Substitutions in a nanobody designed against 8-oxo-dGTP diphosphatase

The target was an 8-oxo-dGTP diphosphatase from Gammaproteobacteria, or possibly one domain of it. The site comprised strands and loops in the C-terminal part of the chain, together with strand residues from nearer the N-terminus.

Target sequence: MISECVSFLLIQDEQVLLEKRADDKASDPSLIAIPGGHIEPGESQLDTLIRELKEELDVIPDSHHYLCSLYHPTNELQLIHYYVIPSWTGQIKSLEAETVFWHEMQSAPIDVAADVVAVSEYFRVYSSL

Starting nanobody (VHH) sequence: EVQLLESGGGEVQPGGSLRLSCAASGFTFSDYAMSWYRQAPGKQREWVSTILIDNFTLYAESVKGRFTISRDNAKNTLYLQMSSLRAEDTAVYYCARGDPRDYALNTVEAADVWGQGTLVTVKP

Modelled complex:
Amino acid sequence: MISECVSFLLIQDEQVLLEKRADDKASDPSLIAIPGGHIEPGESQLDTLIRELKEELDVIPDSHHYLCSLYHPTNELQLIHYYVIPSWTGQIKSLEAETVFWHEMQSAPIDVAADVVAVSEYFRVYSSL
Amino acid sequence: EVQLLESGGGEVQPGGSLRLSCAASGFTFSDYAMSWYRQAPGKQREWVSTILIDNFTLYAESVKGRFTISRDNAKNTLYLQMSSLRAEDTAVYYCARGDPRDYALNTVEAADVWGQGTLVTVKP
């Protein structure tokens, strides 16, 4: 079984919003990643995107654009659908992660390999626009 | 009462160094993320650097590699070591306390207590 996820690149002033994961058990704490979550039974990717943005960040997307889908090998294989969120309504909060923060994309300290590729794809597509 | 008191500001030549200090009182210092912000004349207050309770650090791109944030929990003191100073670093520097879980870490909204500020002037 492939687990499906949605991740979202919130973009502001050429920065991307990253999260520091609250994975504080005996496992690797403090991983830096693009925010996202699992698609639940009966949800579309858009349903997931809207739900996760509200649950994790307390925002509603004003617009969204599909970017790419990438496999992420963990203990189980994940397929991550990445969306660009250029604007939203609400003030960003960190409701699930330890914290969220803005960072310049080119130097982003991302620990998840698929997320690094997604940022590179953003640059490939958007840097000339 | 919660208080933050900055010190160490002054005039410096381009390329020079300064070390800012922030003495904290009235709360358990080691339980809070601590940040530096700055405000140049005629500009909005901007985030400079944050240190979390586990010593995870972040820097604004404009200061990365030149400034170092640190904390001494035994002395309830936050520091900012500034080096390779430039004219655009001229600003009032503010110490701030915040809870990063309520707002995005490197925003003004993340700060719930502010110091009075210390002026840093880098000569042209």

All structures and effects on binding were computed, not measured in an experiment. Residues were numbered sequentially along each chain rather than by an antibody scheme. Every substitution was in the binder, and each variant was built from and compared with the reference, the best design up to that point.

(1) Introduced into CDR2, p.Phe56Ser + p.Leu58Ile gave a predicted affinity that was severely compromised. In the starting binder, Phe56 lay against target Lys20, Ile32 and Phe101, and Leu58 also met that target phenylalanine. The variant could not be placed reliably on the target, so its contacts were unknown. Disruption of this largely nonpolar cluster was a plausible cause, and the starting design remained the reference.

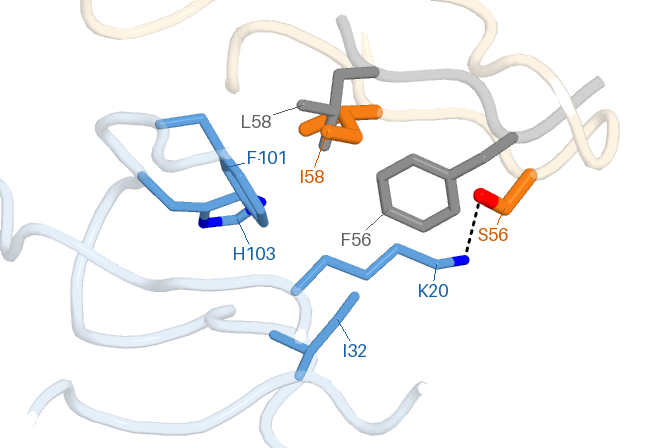
Close-up of p.Phe56Ser + p.Leu58Ile with target Lys20, Ile32, Phe101 and His103, showing old side chains in gray, new ones in orange and target residues in blue. Only one of the repeated predictions is pictured each time, with dashes for its possible hydrogen bonds; the text counts only contacts that most of the models share.

(2) The CDR2 substitution p.Ile53Arg merited attention because it improved predicted binding. The isoleucine had no stable partner, whereas the arginine formed a salt bridge with target Glu98. A like-charge approach between binder Asp54 and that glutamate disappeared, as did a hydrogen bond from binder Glu61 to target Ser107. Better charge matching probably outweighed the lost bond, and the variant became the reference.

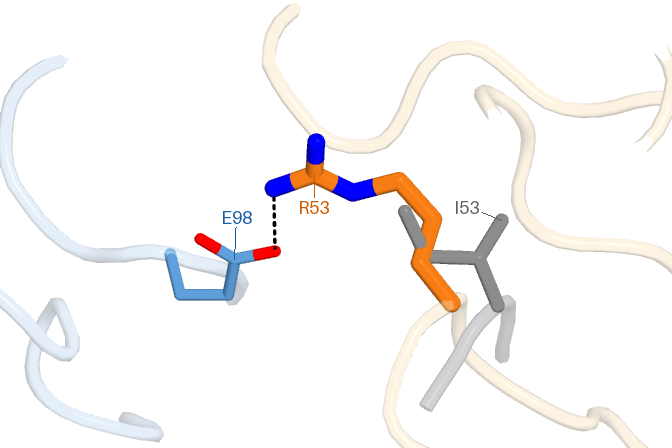
Close-up of p.Ile53Arg with target Glu98.

(3) For p.Asp102Gly + p.Leu105Ala in CDR3, the computed call was better binding. Binder Asp102 had only grazed the target's Ile92–Ser94 loop. The glycine made a main-chain hydrogen bond with target Ser94, replacing one from binder Arg101. Binder Ala105 gave up the leucine's contacts with target Thr99 and Phe101 but kept its main-chain bond to target Val100. Binder Ala104 traded a backbone bond with target Ile92 for packing against that valine, and binder Leu52 reached target Thr99. The smaller residues may have let CDR3 settle differently, and both were carried forward.

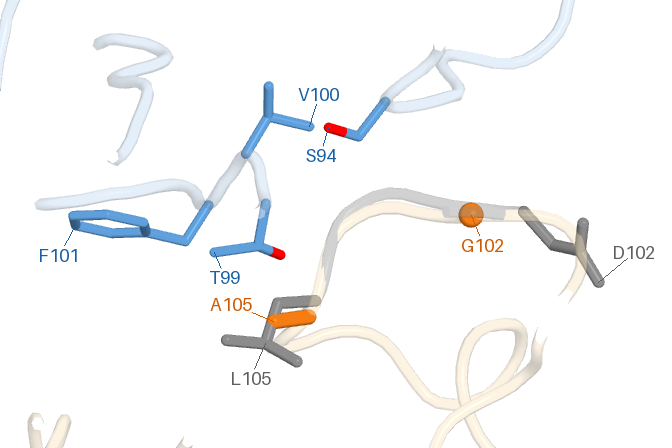
Close-up of p.Asp102Gly + p.Leu105Ala with target Ser94, Thr99, Val100 and Phe101.

(4) After p.Ala104Ile in CDR3, the modelled affinity was about the same. The alanine had touched only target Val100, while the isoleucine also reached target Ile92, Phe101 and Trp102. The contacts did not explain why wider hydrophobic coverage brought no clear gain. The reference was unchanged.

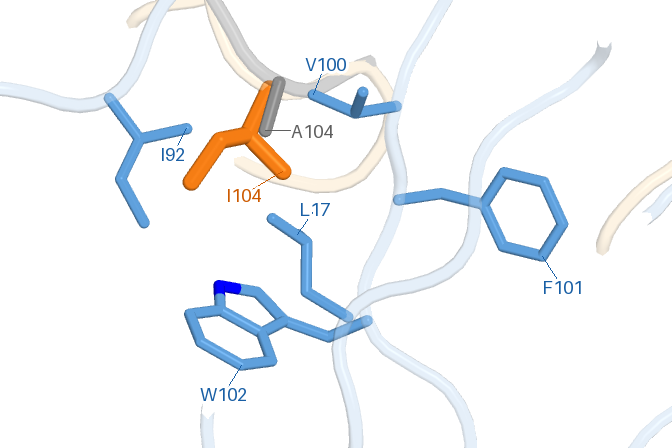
Close-up of p.Ala104Ile with target Leu17, Ile92, Val100, Phe101 and Trp102.

(5) Placed in CDR2 and CDR3, p.Phe56Asp + p.Arg101Glu gave a greatly reduced predicted affinity. Binder Asp56 formed a salt bridge with target Lys20 but lacked the ring's contacts with target Ile32 and Phe101. Binder Leu52 left the lysine, and binder Asp54 again approached target Glu98. Binder Glu101 only brushed target Ser94, while the arginine had had no lasting contact. An ion pair apparently could not replace aromatic packing, although the added negative charge may also have mattered. Neither substitution was kept.

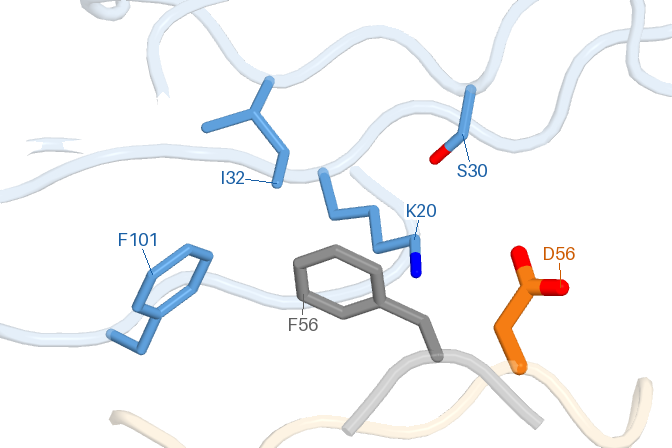
Close-up of p.Phe56Asp with target Lys20, Ser30, Ile32 and Phe101.

(6) The CDR3 pair p.Tyr103Ala + p.Ala104Val was of interest because it left predicted binding essentially unchanged. Binder Val104 extended the alanine's contact with target Val100 to target Leu17, Ile92, Phe101 and Trp102. Binder Ala103, however, lost the tyrosine's packing against target Gln91 and Lys93, and framework Glu61 came near the like-charged target Glu104. Gains and losses may have cancelled, or each may have been small. The reference stood.

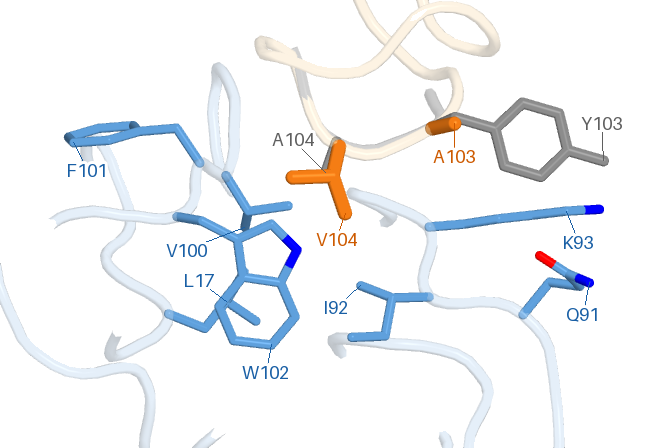
Close-up of p.Tyr103Ala + p.Ala104Val with target Leu17, Gln91, Ile92, Lys93, Val100, Phe101 and Trp102.

(7) For p.Gly98Leu + p.Ala104Val in CDR3, the prediction was stronger binding. The valine again covered the hydrophobic patch around target Val100, this time with binder Tyr103 retained. Neither glycine nor leucine at binder position 98 made a persistent target contact, so any contribution there was presumably indirect, perhaps through loop shape. Their effects were not separated, and both substitutions entered the reference.

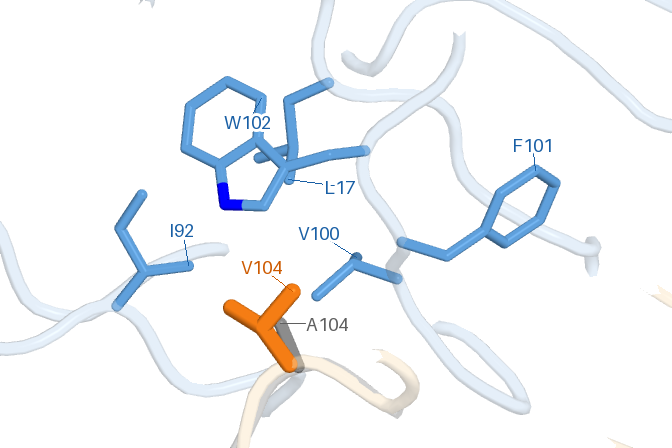
Close-up of p.Ala104Val with target Leu17, Ile92, Val100, Phe101 and Trp102.

(8) After p.Gly102Tyr + p.Val104Asn in CDR3, the computed affinity was much lower. Binder Tyr102 rested on target Leu95 but lacked the glycine's backbone bond to target Ser94. Of the valine's partners, binder Asn104 retained only target Val100, although binder Ala105 gained contact with target Thr99. A polar amide probably suited the hydrophobic patch poorly, and the tyrosine may have disfavored the backbone shape that glycine allowed. The variant was discarded.

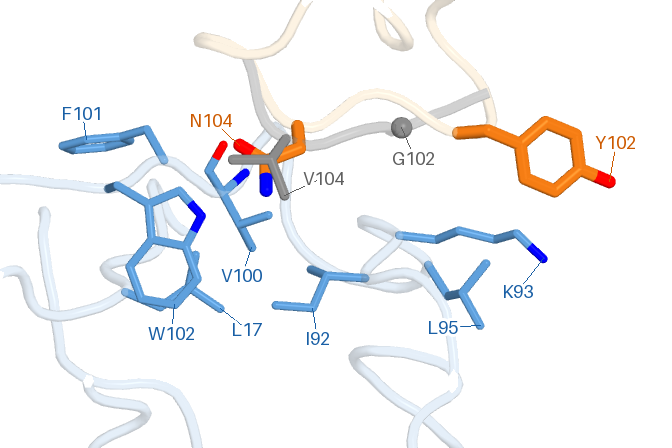
Close-up of p.Gly102Tyr + p.Val104Asn with target Leu17, Ile92, Lys93, Leu95, Val100, Phe101 and Trp102.

(9) Introduced into CDR3, p.Thr107Asp gave a weaker predicted affinity. The threonine had skimmed target Trp102, whereas the aspartate found no stable partner. Binder Ala105 gained contact with target Thr99, but binder Tyr103 parted from target Gln91 and binder Val104 from target Leu17. A charge at this peripheral position may therefore have shifted the neighboring loop. The threonine was retained.

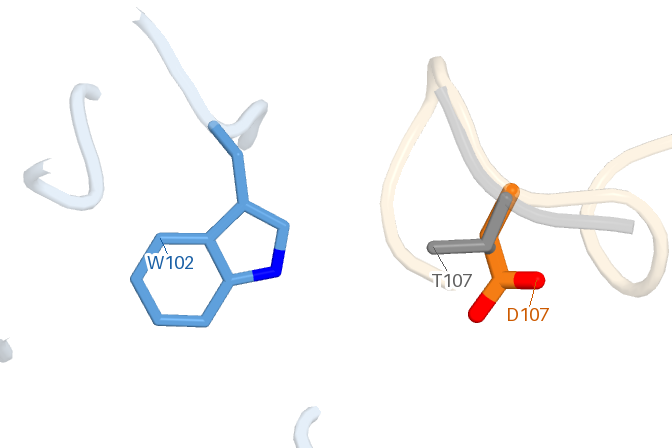
Close-up of p.Thr107Asp with target Trp102.

(10) The combination p.Ala33Phe + p.Tyr103Leu deserved a look because it strengthened modelled binding. In CDR1, where the alanine had made no consistent contact, the phenylalanine packed against target Glu98 and Thr99. In CDR3, the leucine preserved the tyrosine's contacts with target Gln91 and Lys93. Binder Arg101 also gained packing and a main-chain hydrogen bond with target Glu98. The enlarged interface plausibly explained the gain, though neither substitution was tested alone. This variant became the reference.

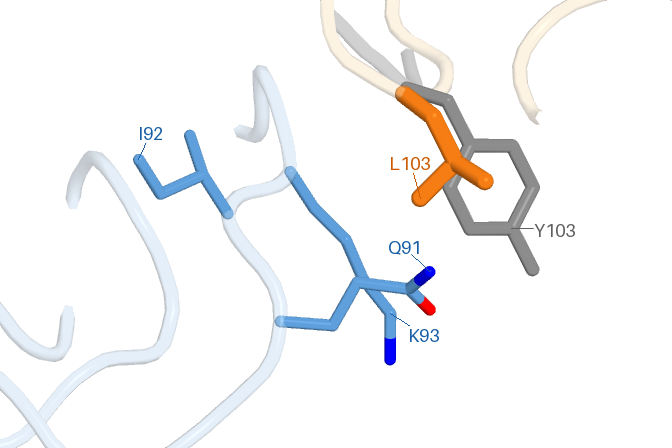
Close-up of p.Tyr103Leu with target Gln91, Ile92 and Lys93.

(11) For p.Phe33Ala + p.Leu103Ala, the computed call was worse binding. CDR1 lost its contact with target Glu98 and Thr99, and binder position 103 went from packing against target Gln91 and Lys93 to grazing target Ile92 and Lys93. Binder Arg101 also released target Glu98. A new contact between binder Phe56 and target Pro109 apparently did not compensate, and the reference was kept.

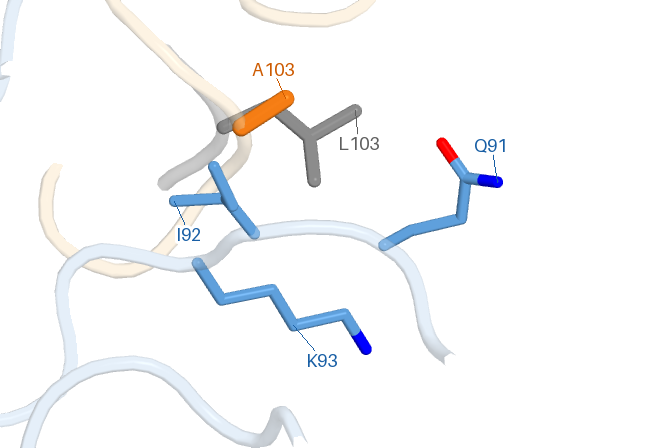
Close-up of p.Leu103Ala with target Gln91, Ile92 and Lys93.

(12) After p.Pro100Ala + p.Asn106Gln in CDR3, the predicted affinity fell sharply. Local contacts explained little: binder position 100 stayed marginal to the interface, and binder Gln106 kept both the packing against target Phe101 and Trp102 and the hydrogen bond to the latter's backbone. Elsewhere, binder Arg101 and Leu103 lost their packing, while binder Phe56 reached target Pro109. Removing the rigid proline or lengthening the amide side chain may have displaced the loop. Neither change was adopted.

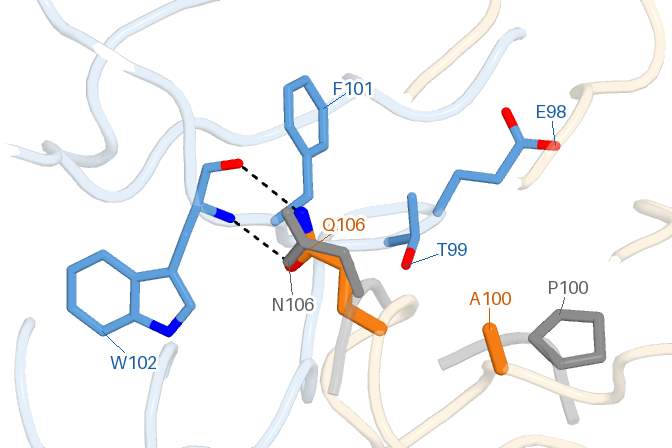
Close-up of p.Pro100Ala + p.Asn106Gln with target Glu98, Thr99, Phe101 and Trp102.

(13) Built into CDR1 and CDR2, p.Phe33Ala + p.Leu58Ile gave a reduced modelled affinity. Binder Ile58 met target Phe101 as the leucine had. The alanine lost the ring's contacts with target Glu98 and Thr99, and binder Arg101 again disengaged from that glutamate. These losses suggested a role for the missing ring, but a cost from the isoleucine's different branching could not be excluded. The reference did not change.

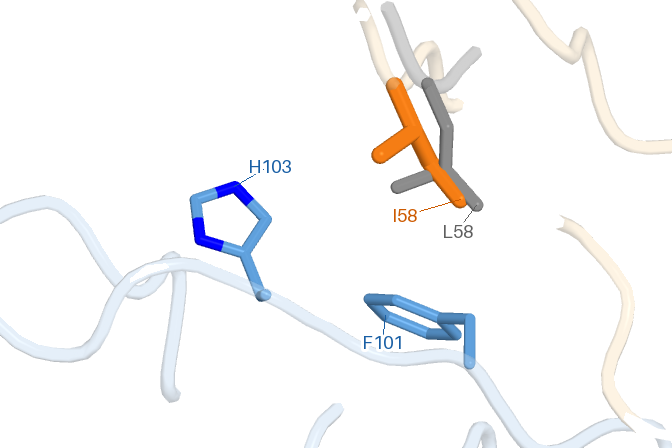
Close-up of p.Leu58Ile with target Phe101 and His103.

(14) The pair p.Phe56Tyr + p.Leu103Ala was of interest because it impaired predicted binding. Binder Tyr56 stayed against target Lys20 and Ile32 but lost target Phe101, perhaps because accommodating the hydroxyl moved the ring. Binder Ala103 again made only glancing contacts in place of the leucine's packing, and binder Arg101 lost its hold on target Glu98. Either substitution could have contributed, and neither was carried forward.

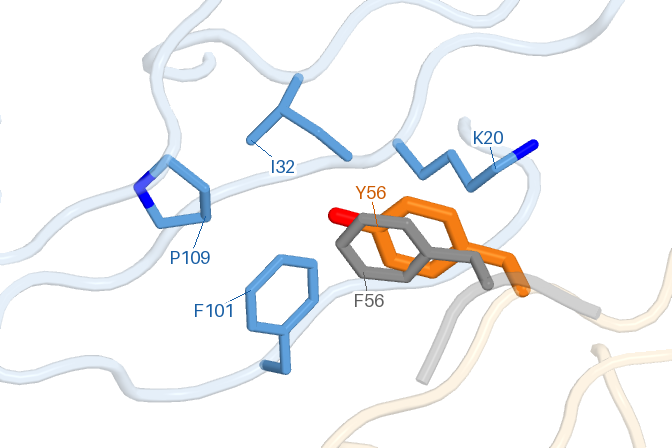
Close-up of p.Phe56Tyr with target Lys20, Ile32, Phe101 and Pro109.

(15) For p.Asp54Tyr in CDR2, the prediction was weaker binding. The aspartate's salt bridge with target Lys20 vanished, and the tyrosine made no lasting contact. Target Glu98 gained contact with binder Leu52 but lost its interactions with binder Arg101. This single substitution suggested that the ion pair was useful, directly or by positioning the binder. The aspartate was retained.

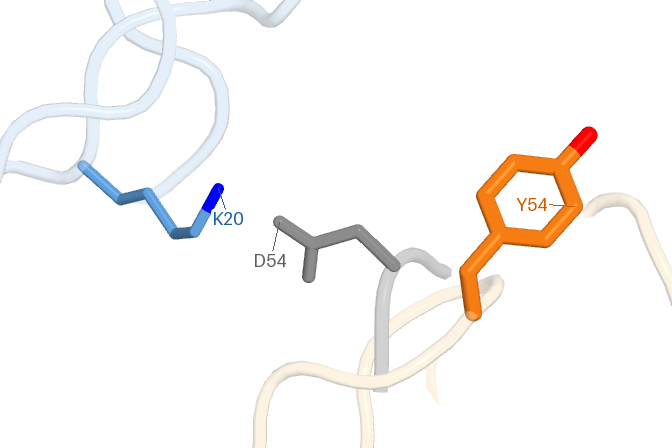
Close-up of p.Asp54Tyr with target Lys20.

The best design overall was variant 10, which carried p.Ala33Phe + p.Ile53Arg + p.Gly98Leu + p.Asp102Gly + p.Tyr103Leu + p.Ala104Val + p.Leu105Ala. Its predicted binding was far better than that of the starting design, and its interface was modelled with confidence.

Final sequence: EVQLLESGGGEVQPGGSLRLSCAASGFTFSDYFMSWYRQAPGKQREWVSTILRDNFTLYAESVKGRFTISRDNAKNTLYLQMSSLRAEDTAVYYCARLDPRGLVANTVEAADVWGQGTLVTVKP

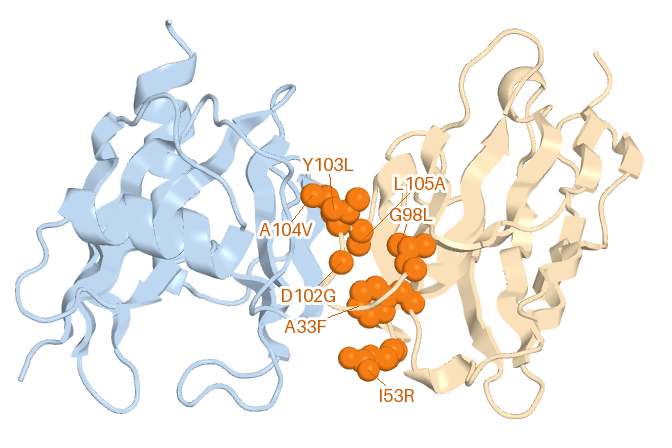
The whole final complex, with the target in pale blue, the binder in pale orange and side chains that differ from the start as orange spheres.

Taken together, the predictions favored a CDR2 that combined nonpolar packing with matched charges. Binder Phe56 lay against target Lys20, Ile32 and Phe101, supported by binder Leu52 and Leu58. Binder Arg53 paired with target Glu98, and binder Asp54 with target Lys20. In CDR1, the favored design used an aromatic residue at position 33 to cover target Glu98 and Thr99.

In CDR3, the predictions favored main-chain hydrogen bonds from binder Arg101, Gly102 and Ala105 to target Glu98, Ser94 and Val100, respectively. These were accompanied by a sizeable side chain such as leucine at binder position 103, valine at 104 on the hydrophobic patch, and asparagine at 106 beside target Trp102. Binder Leu98, Pro100 and Thr107 appeared worth keeping despite little direct contact.

The predictions disfavored aspartate at binder position 107 and tyrosine in place of the acid at 54. Less certainly, because these changes came in pairs, they also disfavored replacing binder Phe56 with a polar or hydroxylated residue, trimming positions 33 and 103 to alanine, adding bulk at 102 with polarity at 104, and altering Pro100 together with Asn106.